# Designing a minibinder against a DUF4352 protein

The surface covered by this binder was a patchwork of exposed hydrophobic side chains, acidic loops and a short stretch of strand. It belonged to a DUF4352 domain-containing protein from Barrientosiimonas, and the sequence used may be a single domain of that protein.

Target sequence: MTVTASPPNAGADAADTPPAPDAATTSYDGQALPLGTEATVEDEFSITALKFEPSVTVTYEDQEFLGLKAGQQWARIQAKICALSVPVEASWVGWEASTADGIAFQTPDSSFTDPFPRPLFPDGLNTVPPGQCRQGWVYLGIDKGAAADKLTYTAIGATPITWQVS

Starting binder, 69 residues: SRERIIARLEARLAEYLAHLRARLPPGTELEVESEVKEFLGYYILKARVFEPGGEPPIPSFYIPMPADN

Predicted structure:
């Protein structure tokens, strides 16, 4: 499975020190990408973590039903997915956030998304046609006081793709 | 075990429907369209819930569960 970060059009004549290895010709090495960096998977689709908000109000009478566990607060990831050569399906379940010391938070196992502020990242009910993109929020419960450091997207059968929050 | 996961998905759907019924007028009839699909190592139950009489559906939802571990 090949993942390629999209570099700027770096000049071929860089003299002394080449640009960082995130140039277009470099295979993804598992290191966190700068937030906003587009990652292309197998020339089939691209995925980008654009923004992270660590504290978001979600108004609903039964937070546990939405999947918020005791001691958590709502956070959200702004993500974009683009289908390239084939249609792509996307879902919240591919996303996680983690702290610098490795505590990971996944999306909730709740199925009821109506109370979440829009727009929403695709929830797997809609296929993105080739040549089209979708952008929106993915919600997840994180422990109160946790500082997310990395955001990760995992496509089936692929190497996880990670972005640095800050 | 696909069968066990589907049973858990159906139980979760029933919980969701009870949650909705508790917030709707008594006697409200609901129609449910659902399917199970596999996505990203999960089985996902996708459901649409309707009130009879051609009303717009109550917003769609999904229930993800990890495929057999």
């Amino acid at each position: 499975m090949t993942v390629t970060a999209s570099p700027p059009n770096a000049g071929a004549d860089a003299a002394d020190t080449p640009p960082a290895p995130d140039a277009a010709t470099t295979s993804y090495d598992g290191q966190a990408l700068p937030l906003g960096t587009e990652a292309t998977v197998e020339d089939e689709f691209s995925i980008t973590a654009l923004k992270f908000e660590p504290s978001v109000t979600v108004t609903y009478e039964d937070q546990e039903f939405l999947g918020l566990k005791a001691g958590q607060q709502w956070a959200r990831i702004q993500a974009k997915i683009c289908a390239l050569s084939v249609p792509v399906e996307a879902s919240w379940v591919g996303w996680e956030a983690s702290t610098a010391d490795g505590i990971a938070f996944q999306t909730p196992d709740s199925s009821f998304t109506d109370p979440f502020p829009r727009p929403l990242f695709p929830d797997g009910l809609n296929t993105v046609p080739p040549g089209q993109c979708r952008q929106g929020w993915v919600y997840l419960g994180i422990d109160k006081g946790a500082a997310a450091d990395k955001l990760t997207y995992t496509a089936i059968g692929a190497t996880p793709i990670t972005w640095q929050v800050s | 075990s696909r069968e066990r996961i589907i049973a858990r998905l159906e139980a979760r759907l029933a919980e969701y429907l009870a949650h909705l019924r508790a917030r709707l007028p008594p006697g409200t009839e609901l129609e449910v369209e659902s399917e199970v699909k596999e996505f990203l190592g999960y089985y996902i139950l996708k459901a649409r819930v309707f009130e009879p009489g051609g009303e717009p559906p109550i917003p769609s939802f999904y229930i993800p569960m990890p495929a057999d571990n």

All the structures and binding changes here were a model's predictions, and none was observed in an experiment.

At the start, the binder's first helix laid Tyr16 against the target's Phe65 and Phe112. Binder residues Phe39, Leu40 and Tyr42 gathered around the target's Val93, while the binder's third strand ran beside the target's Ser111. A script chose the replacements, making each mutant from the best design so far and comparing it with that design.

## The second and third strands

The first mutant combined A7R, I44V and P57R, and it ranked better. On the binder's third strand, Pro57 had made no lasting contact, whereas Arg57 formed a salt bridge with the target's Asp114. On the second strand, Val44 rested on the target's Leu125, where Ile44 had only grazed Ser91. Position 7 stayed out of contact. The binder's Arg12 also paired with target Asp109, and its Ile58 gained a backbone hydrogen bond to Thr113, although Tyr62 lost one to Ser111. Added positive charge plausibly suited the acidic surface, but no replacement could be credited alone. All three were carried forward.

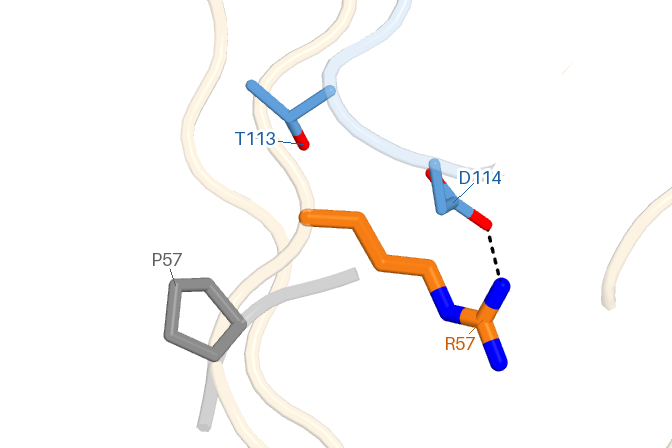
P57R near target Thr113 and Asp114, with the old binder laid onto the new pose, the old side chain gray, the new one orange and target residues blue. The close-ups each come from a single predicted structure, whose polar contacts are dashed; the text follows the consensus of the predictions, so the two can differ.

## The patch around the target's Val93

With R12M, F39D and F61N, the binder was predicted to bind much more weakly, and the model could not place it reliably. Its Phe39, on the first strand, had covered target Glu89, Ser91, Val93 and Leu125, and its Phe61 had lain on Ser110 and Phe112. Small polar groups probably could not stand in for those rings, and Asp39 risked repelling Glu89. Methionine also could not keep Arg12's salt bridge.

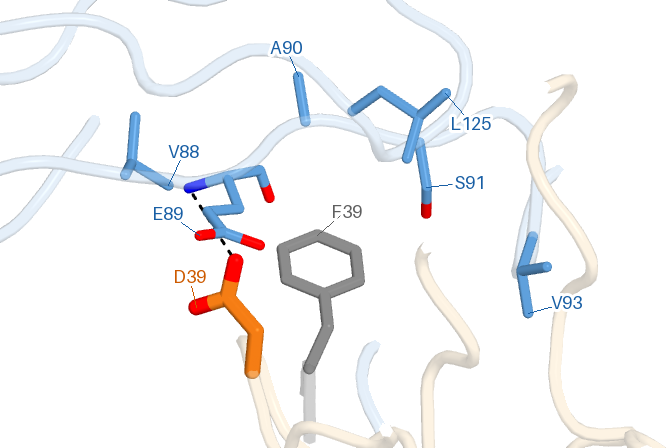
F39D with target Glu89, Ser91, Val93 and Leu125.

R23E, K37Y and F39H together ranked worse, again with an uncertain pose. The binder's Arg23 had paired with target Glu61, so the charge reversal may have turned attraction into repulsion. Its Lys37 and Phe39 had both touched target Leu125, and histidine offered that patch a smaller, more polar ring. Both of these mutants were dropped.

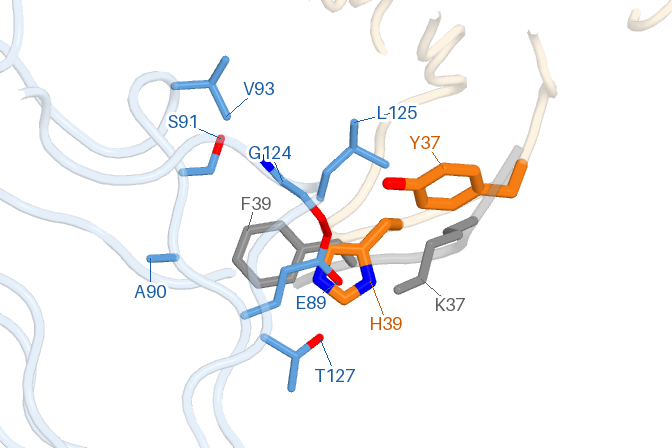
F39H and K37Y with target Glu89, Ser91, Val93 and Leu125.

## The target's Asp62 and Asp109

The combination of H19R, Y62R and M65A was expected to help. In the binder's helix, His19 had hydrogen-bonded to target Tyr60; Arg19 instead formed a salt bridge with Asp62 and still leaned on Phe65. On the third strand, Arg62 kept the tyrosine's contact with target Val93 and its backbone bond to Asp109. It added packing on Trp92, a salt bridge with Asp109, and hydrogen bonds to Thr107 and the backbones of Val93, Thr107 and Pro108. Arginine seemed well suited here, with a long stem for packing and a tip rich in hydrogen-bond donors.

The binder's position 65 made no stable contact either way. Its Arg23 switched from target Glu61 to Asp114, which Tyr16 now also bonded, and Arg12 lost its salt bridge. The three replacements were kept together in the new best design so far.

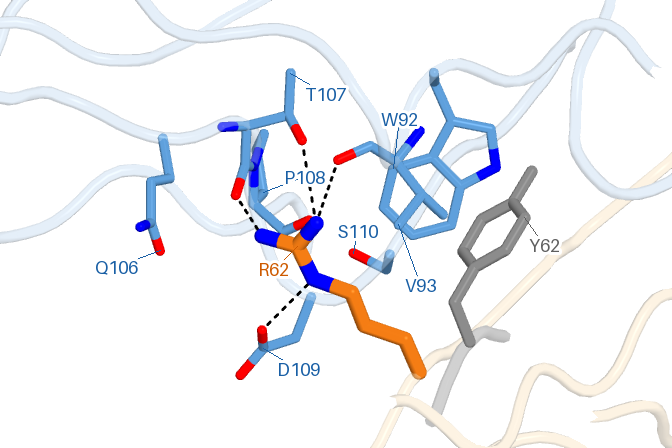
Y62R with target Trp92, Val93, Thr107, Pro108 and Asp109.

## The first strand and its loop

E35D, F39L and L40A shortened three binder side chains, and the mutant ranked far worse. Phe39 had spanned target Ser91, Val93, Leu125 and Ile156, but Leu39 only brushed Glu89. In the loop, Leu40 had nestled against Val93, Thr154, Ala155 and Ile156, while Ala40 scarcely reached Ile156. Asp35 lost a faint contact with Leu125, and the binder's Arg23 let go of Asp114. Lost hydrophobic packing was a likely cause, though the replacements were not separated.

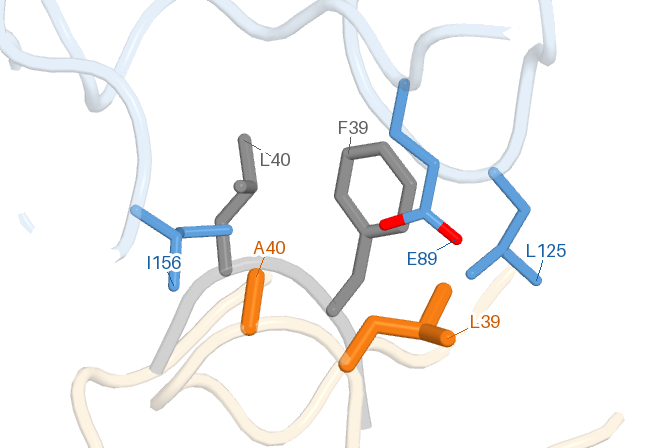
F39L and L40A near target Glu89, Leu125 and Ile156, with the old binder laid onto the new pose.

## The helix and neighbouring contacts

R19L alone was predicted to weaken binding. Leucine still touched the target's Phe65 but could not form the salt bridge with Asp62. This suggested that the charge at binder position 19 contributed something beyond packing, and the arginine stayed.

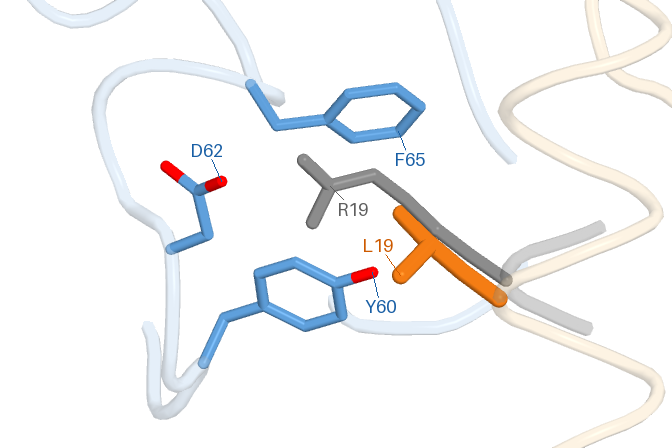
R19L with target Tyr60, Asp62 and Phe65.

A mutant carrying R12Q, Y16I and F61M ranked far worse and had no dependable pose. The binder's Tyr16 and Phe61 had both packed on target Phe112, with Tyr16 also touching Phe65 and hydrogen-bonding to Asp114. Isoleucine and methionine were hydrophobic too, but may have lacked the flat shape that fitted this aromatic cluster. Binder Arg12 had been only skimming Asp109 and Ser110.

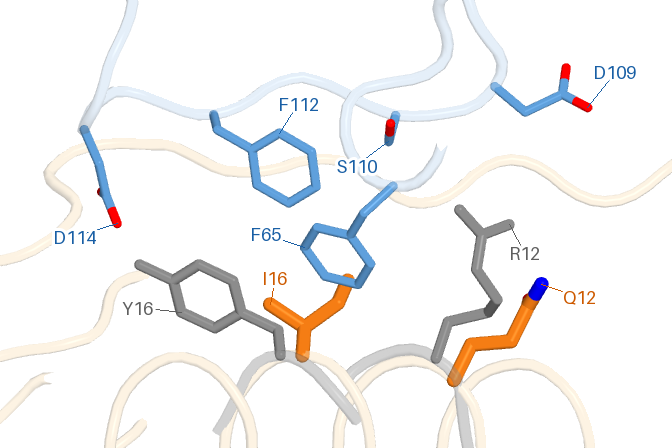
Y16I and R12Q, laid onto the earlier design's pose, near target Phe65, Asp109, Ser110, Phe112 and Asp114.

R12N, L40W and R62H were expected to hurt badly, and the model found no convincing placement. Tryptophan may have been too bulky for the space that binder Leu40 filled between target Val93 and Ile156. Histidine, shorter and mostly neutral, was unlikely to reproduce Arg62's network around target Thr107 and Asp109. The part played by Asn12 could not be told.

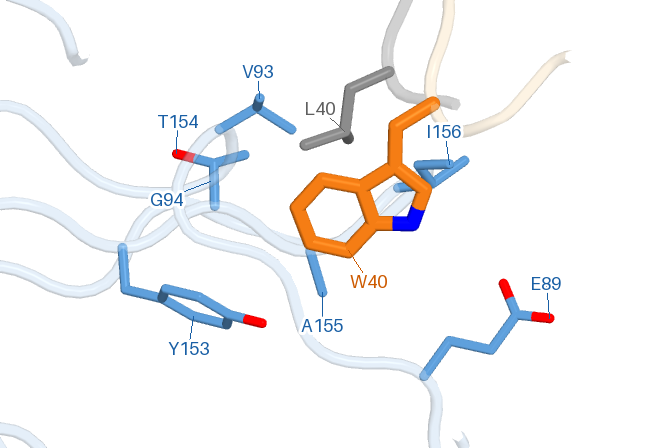
L40W with target Val93, Thr154, Ala155 and Ile156.

The single replacement Y16D ranked far worse and left the pose unresolved. It removed the binder's ring from target Phe65 and Phe112, and put a negative charge where a hydroxyl had suited Asp114. The result showed that position 16 mattered to the prediction, probably through both packing and hydrogen bonding.

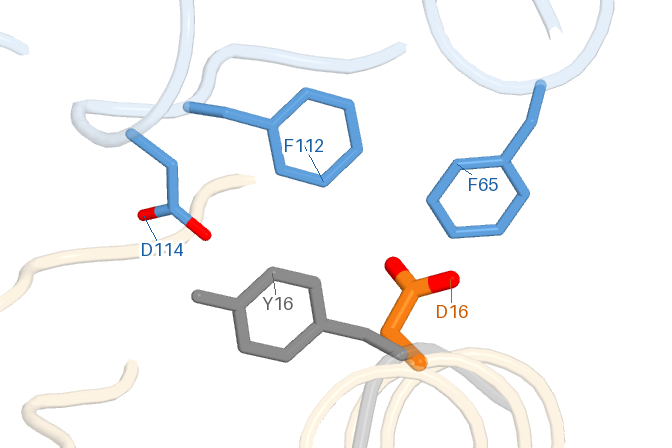
Y16D, laid onto the earlier design's pose, near target Phe65, Phe112 and Asp114.

Next came R19Y, F39L and I58G, for which predicted binding was much weaker and the pose uncertain. The binder gave up the charge that paired with target Asp62, the ring over Val93 and Leu125, and the side chain lying on Thr113. Glycine could also have loosened the third strand. Any of these might have contributed, and the best design so far was unchanged.

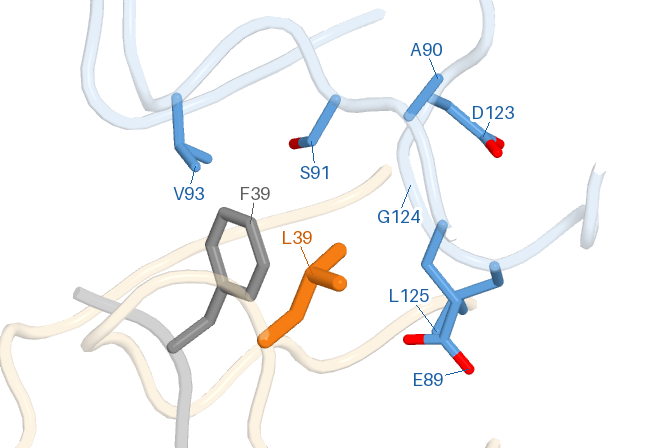
F39L with target Ser91, Val93 and Leu125.

## Around the target's Leu125 and Thr113

E35F ranked far worse. On the binder's first strand, Glu35 had hardly touched target Leu125, and the new ring packed against it. However, the binder's Lys37 lost its own contact with Leu125, and Leu40 came away from Ala155 and Ile156. The added contact apparently came at the expense of the fit nearby.

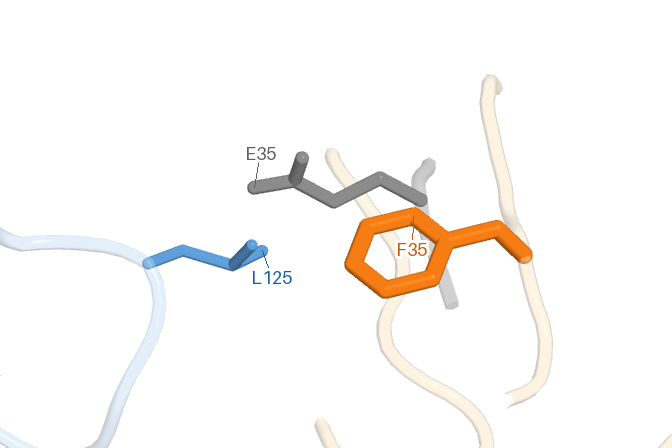
E35F beside target Leu125.

Together, K37F, Y42L and I58H were expected to hurt a great deal. The binder's Lys37 had been pairing with target Glu89 and lying on Leu125, whereas Phe37 merely grazed Ile156. Leu42 kept little of the tyrosine's contact with Val93. His58 lay against Gly124 and Asn126, without the earlier packing and backbone bond at Thr113. Binder Lys46 picked up Glu89, but Tyr16 left Phe65 and Leu40 left Val93, suggesting a broad shift in fit.

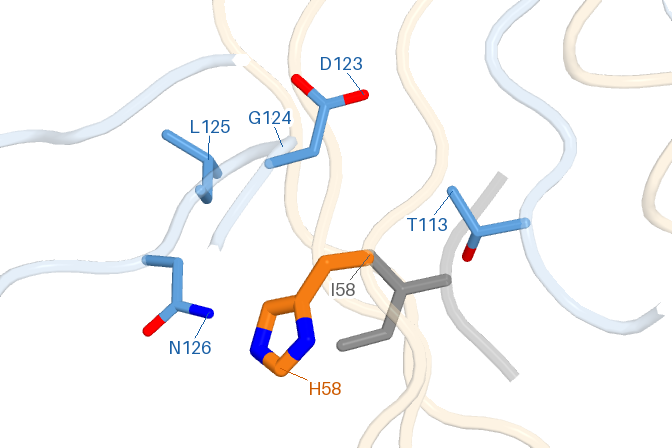
I58H with target Thr113, Gly124 and Asn126.

I58M by itself ranked about the same. Like isoleucine, methionine packed on target Thr113 and preserved the backbone hydrogen bond, so either hydrophobic side chain seemed adequate. The binder's Arg48 gained contact with Leu125 as Lys37 lost it, and Lys46 paired with Glu89. Ile58 was retained.

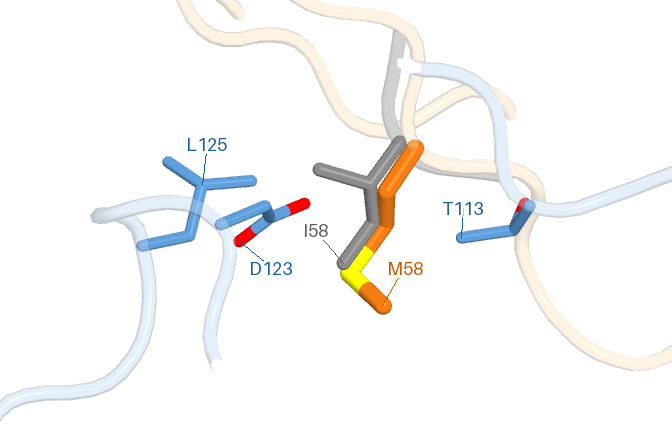
I58M with target Thr113, Asp123 and Leu125.

For E35I, the prediction was much weaker binding, with no trustworthy pose. The slight contact between binder Glu35 and target Leu125 did not explain so large a change. Since phenylalanine had also fared poorly, the glutamate may have mattered through its charge or its role within the binder.

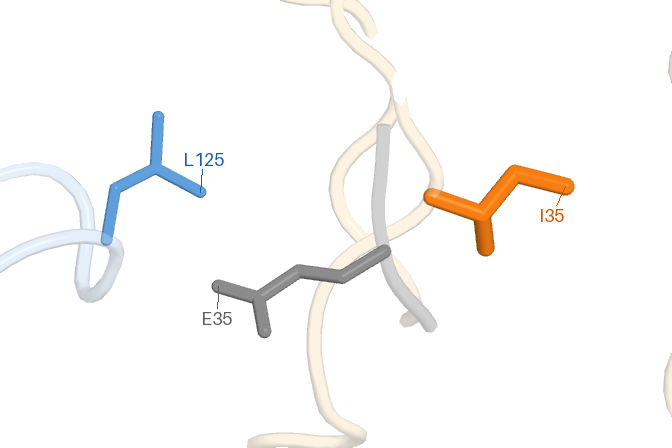
E35I beside target Leu125.

## The middle of the third strand

S60D ranked far worse, and the binder could not be placed with confidence. Its Ser60 had sat against target Trp92 while pairing backbone to backbone with Ser111. Aspartate probably brought too much bulk and charge to this spot, close to the target's Asp123.

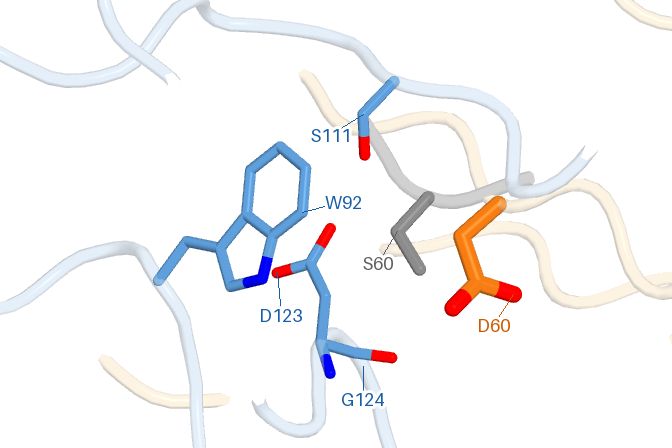
S60D with target Trp92, Ser111 and Asp123.

The set K46N, S60T and F61R was likewise expected to hurt severely and gave no reliable pose. Asparagine could not keep binder Lys46's salt bridge with target Asp123. Threonine may have crowded Trp92, and arginine replaced the ring that had rested on Ser110 and Phe112. Their separate effects were unknown, and none was kept.

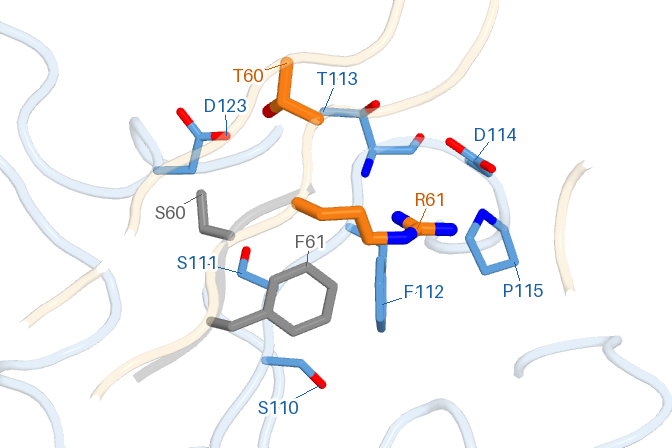
S60T and F61R, laid onto the earlier design's pose, near target Ser110, Ser111, Phe112 and Asp123.

With P59A, the binder was predicted to bind more tightly. Alanine touched target Phe112 just as proline had, and the gains appeared around it. Binder Ile58 formed a backbone-to-backbone hydrogen bond with Thr113, Ser60 bonded to Asp123, and Lys46 bonded to the backbone of Leu125. Proline restricts the backbone and lacks an amide hydrogen, so its removal may have let the strand settle against the target. This mutant became the best design so far.

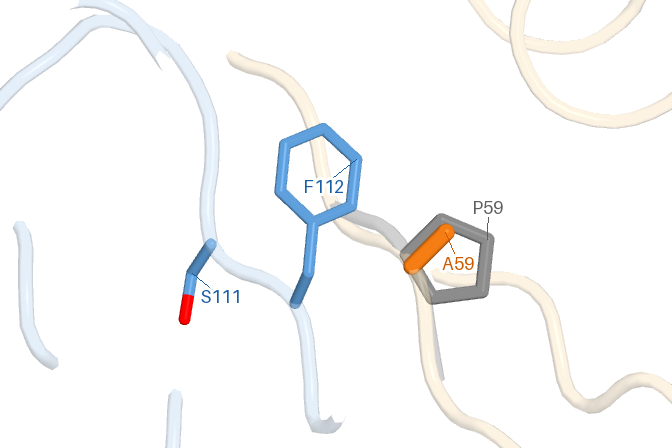
P59A with target Ser111 and Phe112.

## The helix near the target's Phe65

R12I ranked far worse. The binder's Arg12 had only skimmed target Asp109 and Ser110, and isoleucine just brushed Phe65, while binder Leu40 lost contact with Thr154. These small changes did not account for the outcome, although longer-range attraction to the acidic surface may have been lost.

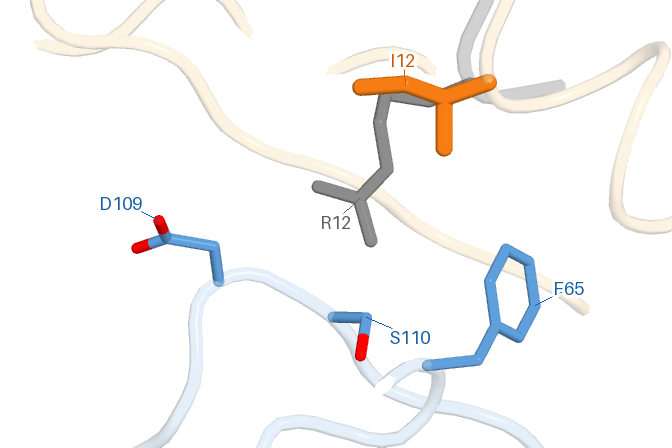
R12I with target Phe65, Asp109 and Ser110.

R19I was expected to hurt. Isoleucine kept neither the salt bridge with target Asp62 nor the packing on Phe65. The binder's Glu15 and Tyr16 also left Phe65, and Tyr16 left Phe112. New contacts elsewhere, including binder Arg57 with target Tyr60, apparently did not compensate. As with leucine, a hydrophobic side chain seemed a poor substitute for Arg19, which was retained.

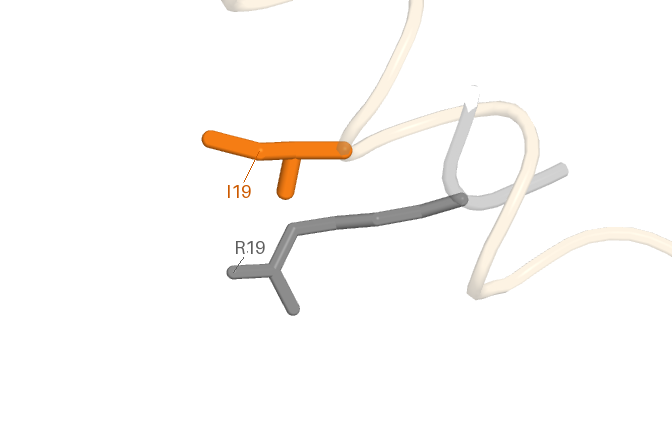
R19I, with the old binder laid onto the new pose and no target residue close enough to be drawn.

## What the target asked of a binder

The best design overall carried A7R, H19R, I44V, P57R, P59A, Y62R and M65A. It ranked far better than the starting design, and its interface was predicted with confidence.

Final binder: SRERIIRRLEARLAEYLARLRARLPPGTELEVESEVKEFLGYYVLKARVFEPGGEPRIASFRIPAPADN

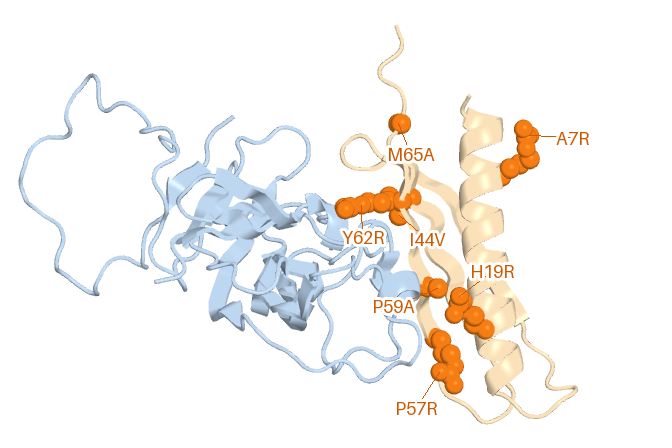
The final complex, with the target pale blue, the binder pale orange and the side chains that differ from the start as orange spheres.

The predictions favored shaped hydrophobic contacts in two places. The binder's Tyr16 and Phe61 met the target's Phe112, with Tyr16 also covering Phe65. Its Phe39, Leu40 and Tyr42 surrounded target Val93, and Val44 lay on Trp92 and Leu125. Of these, only Tyr16 was replaced alone, so the evidence for the others came from combined mutants.

Around those patches, the model favored positive side chains facing the target's acids: Arg19 at Asp62, Arg23 and Arg57 at Asp114, Lys37 at Glu89, Lys46 at Asp123, and Arg62 at Asp109. It also favored a third strand able to pair with the target's backbone, with isoleucine or methionine at 58, alanine rather than proline at 59, and a small, neutral serine at 60.

The predictions argued against aspartate at binder positions 16 and 60, and against shrinking Phe39 and Leu40 together. They also argued against hydrophobic substitutes for Arg12, Arg19 and Glu35, even though Arg12 and Glu35 made little direct contact with the target.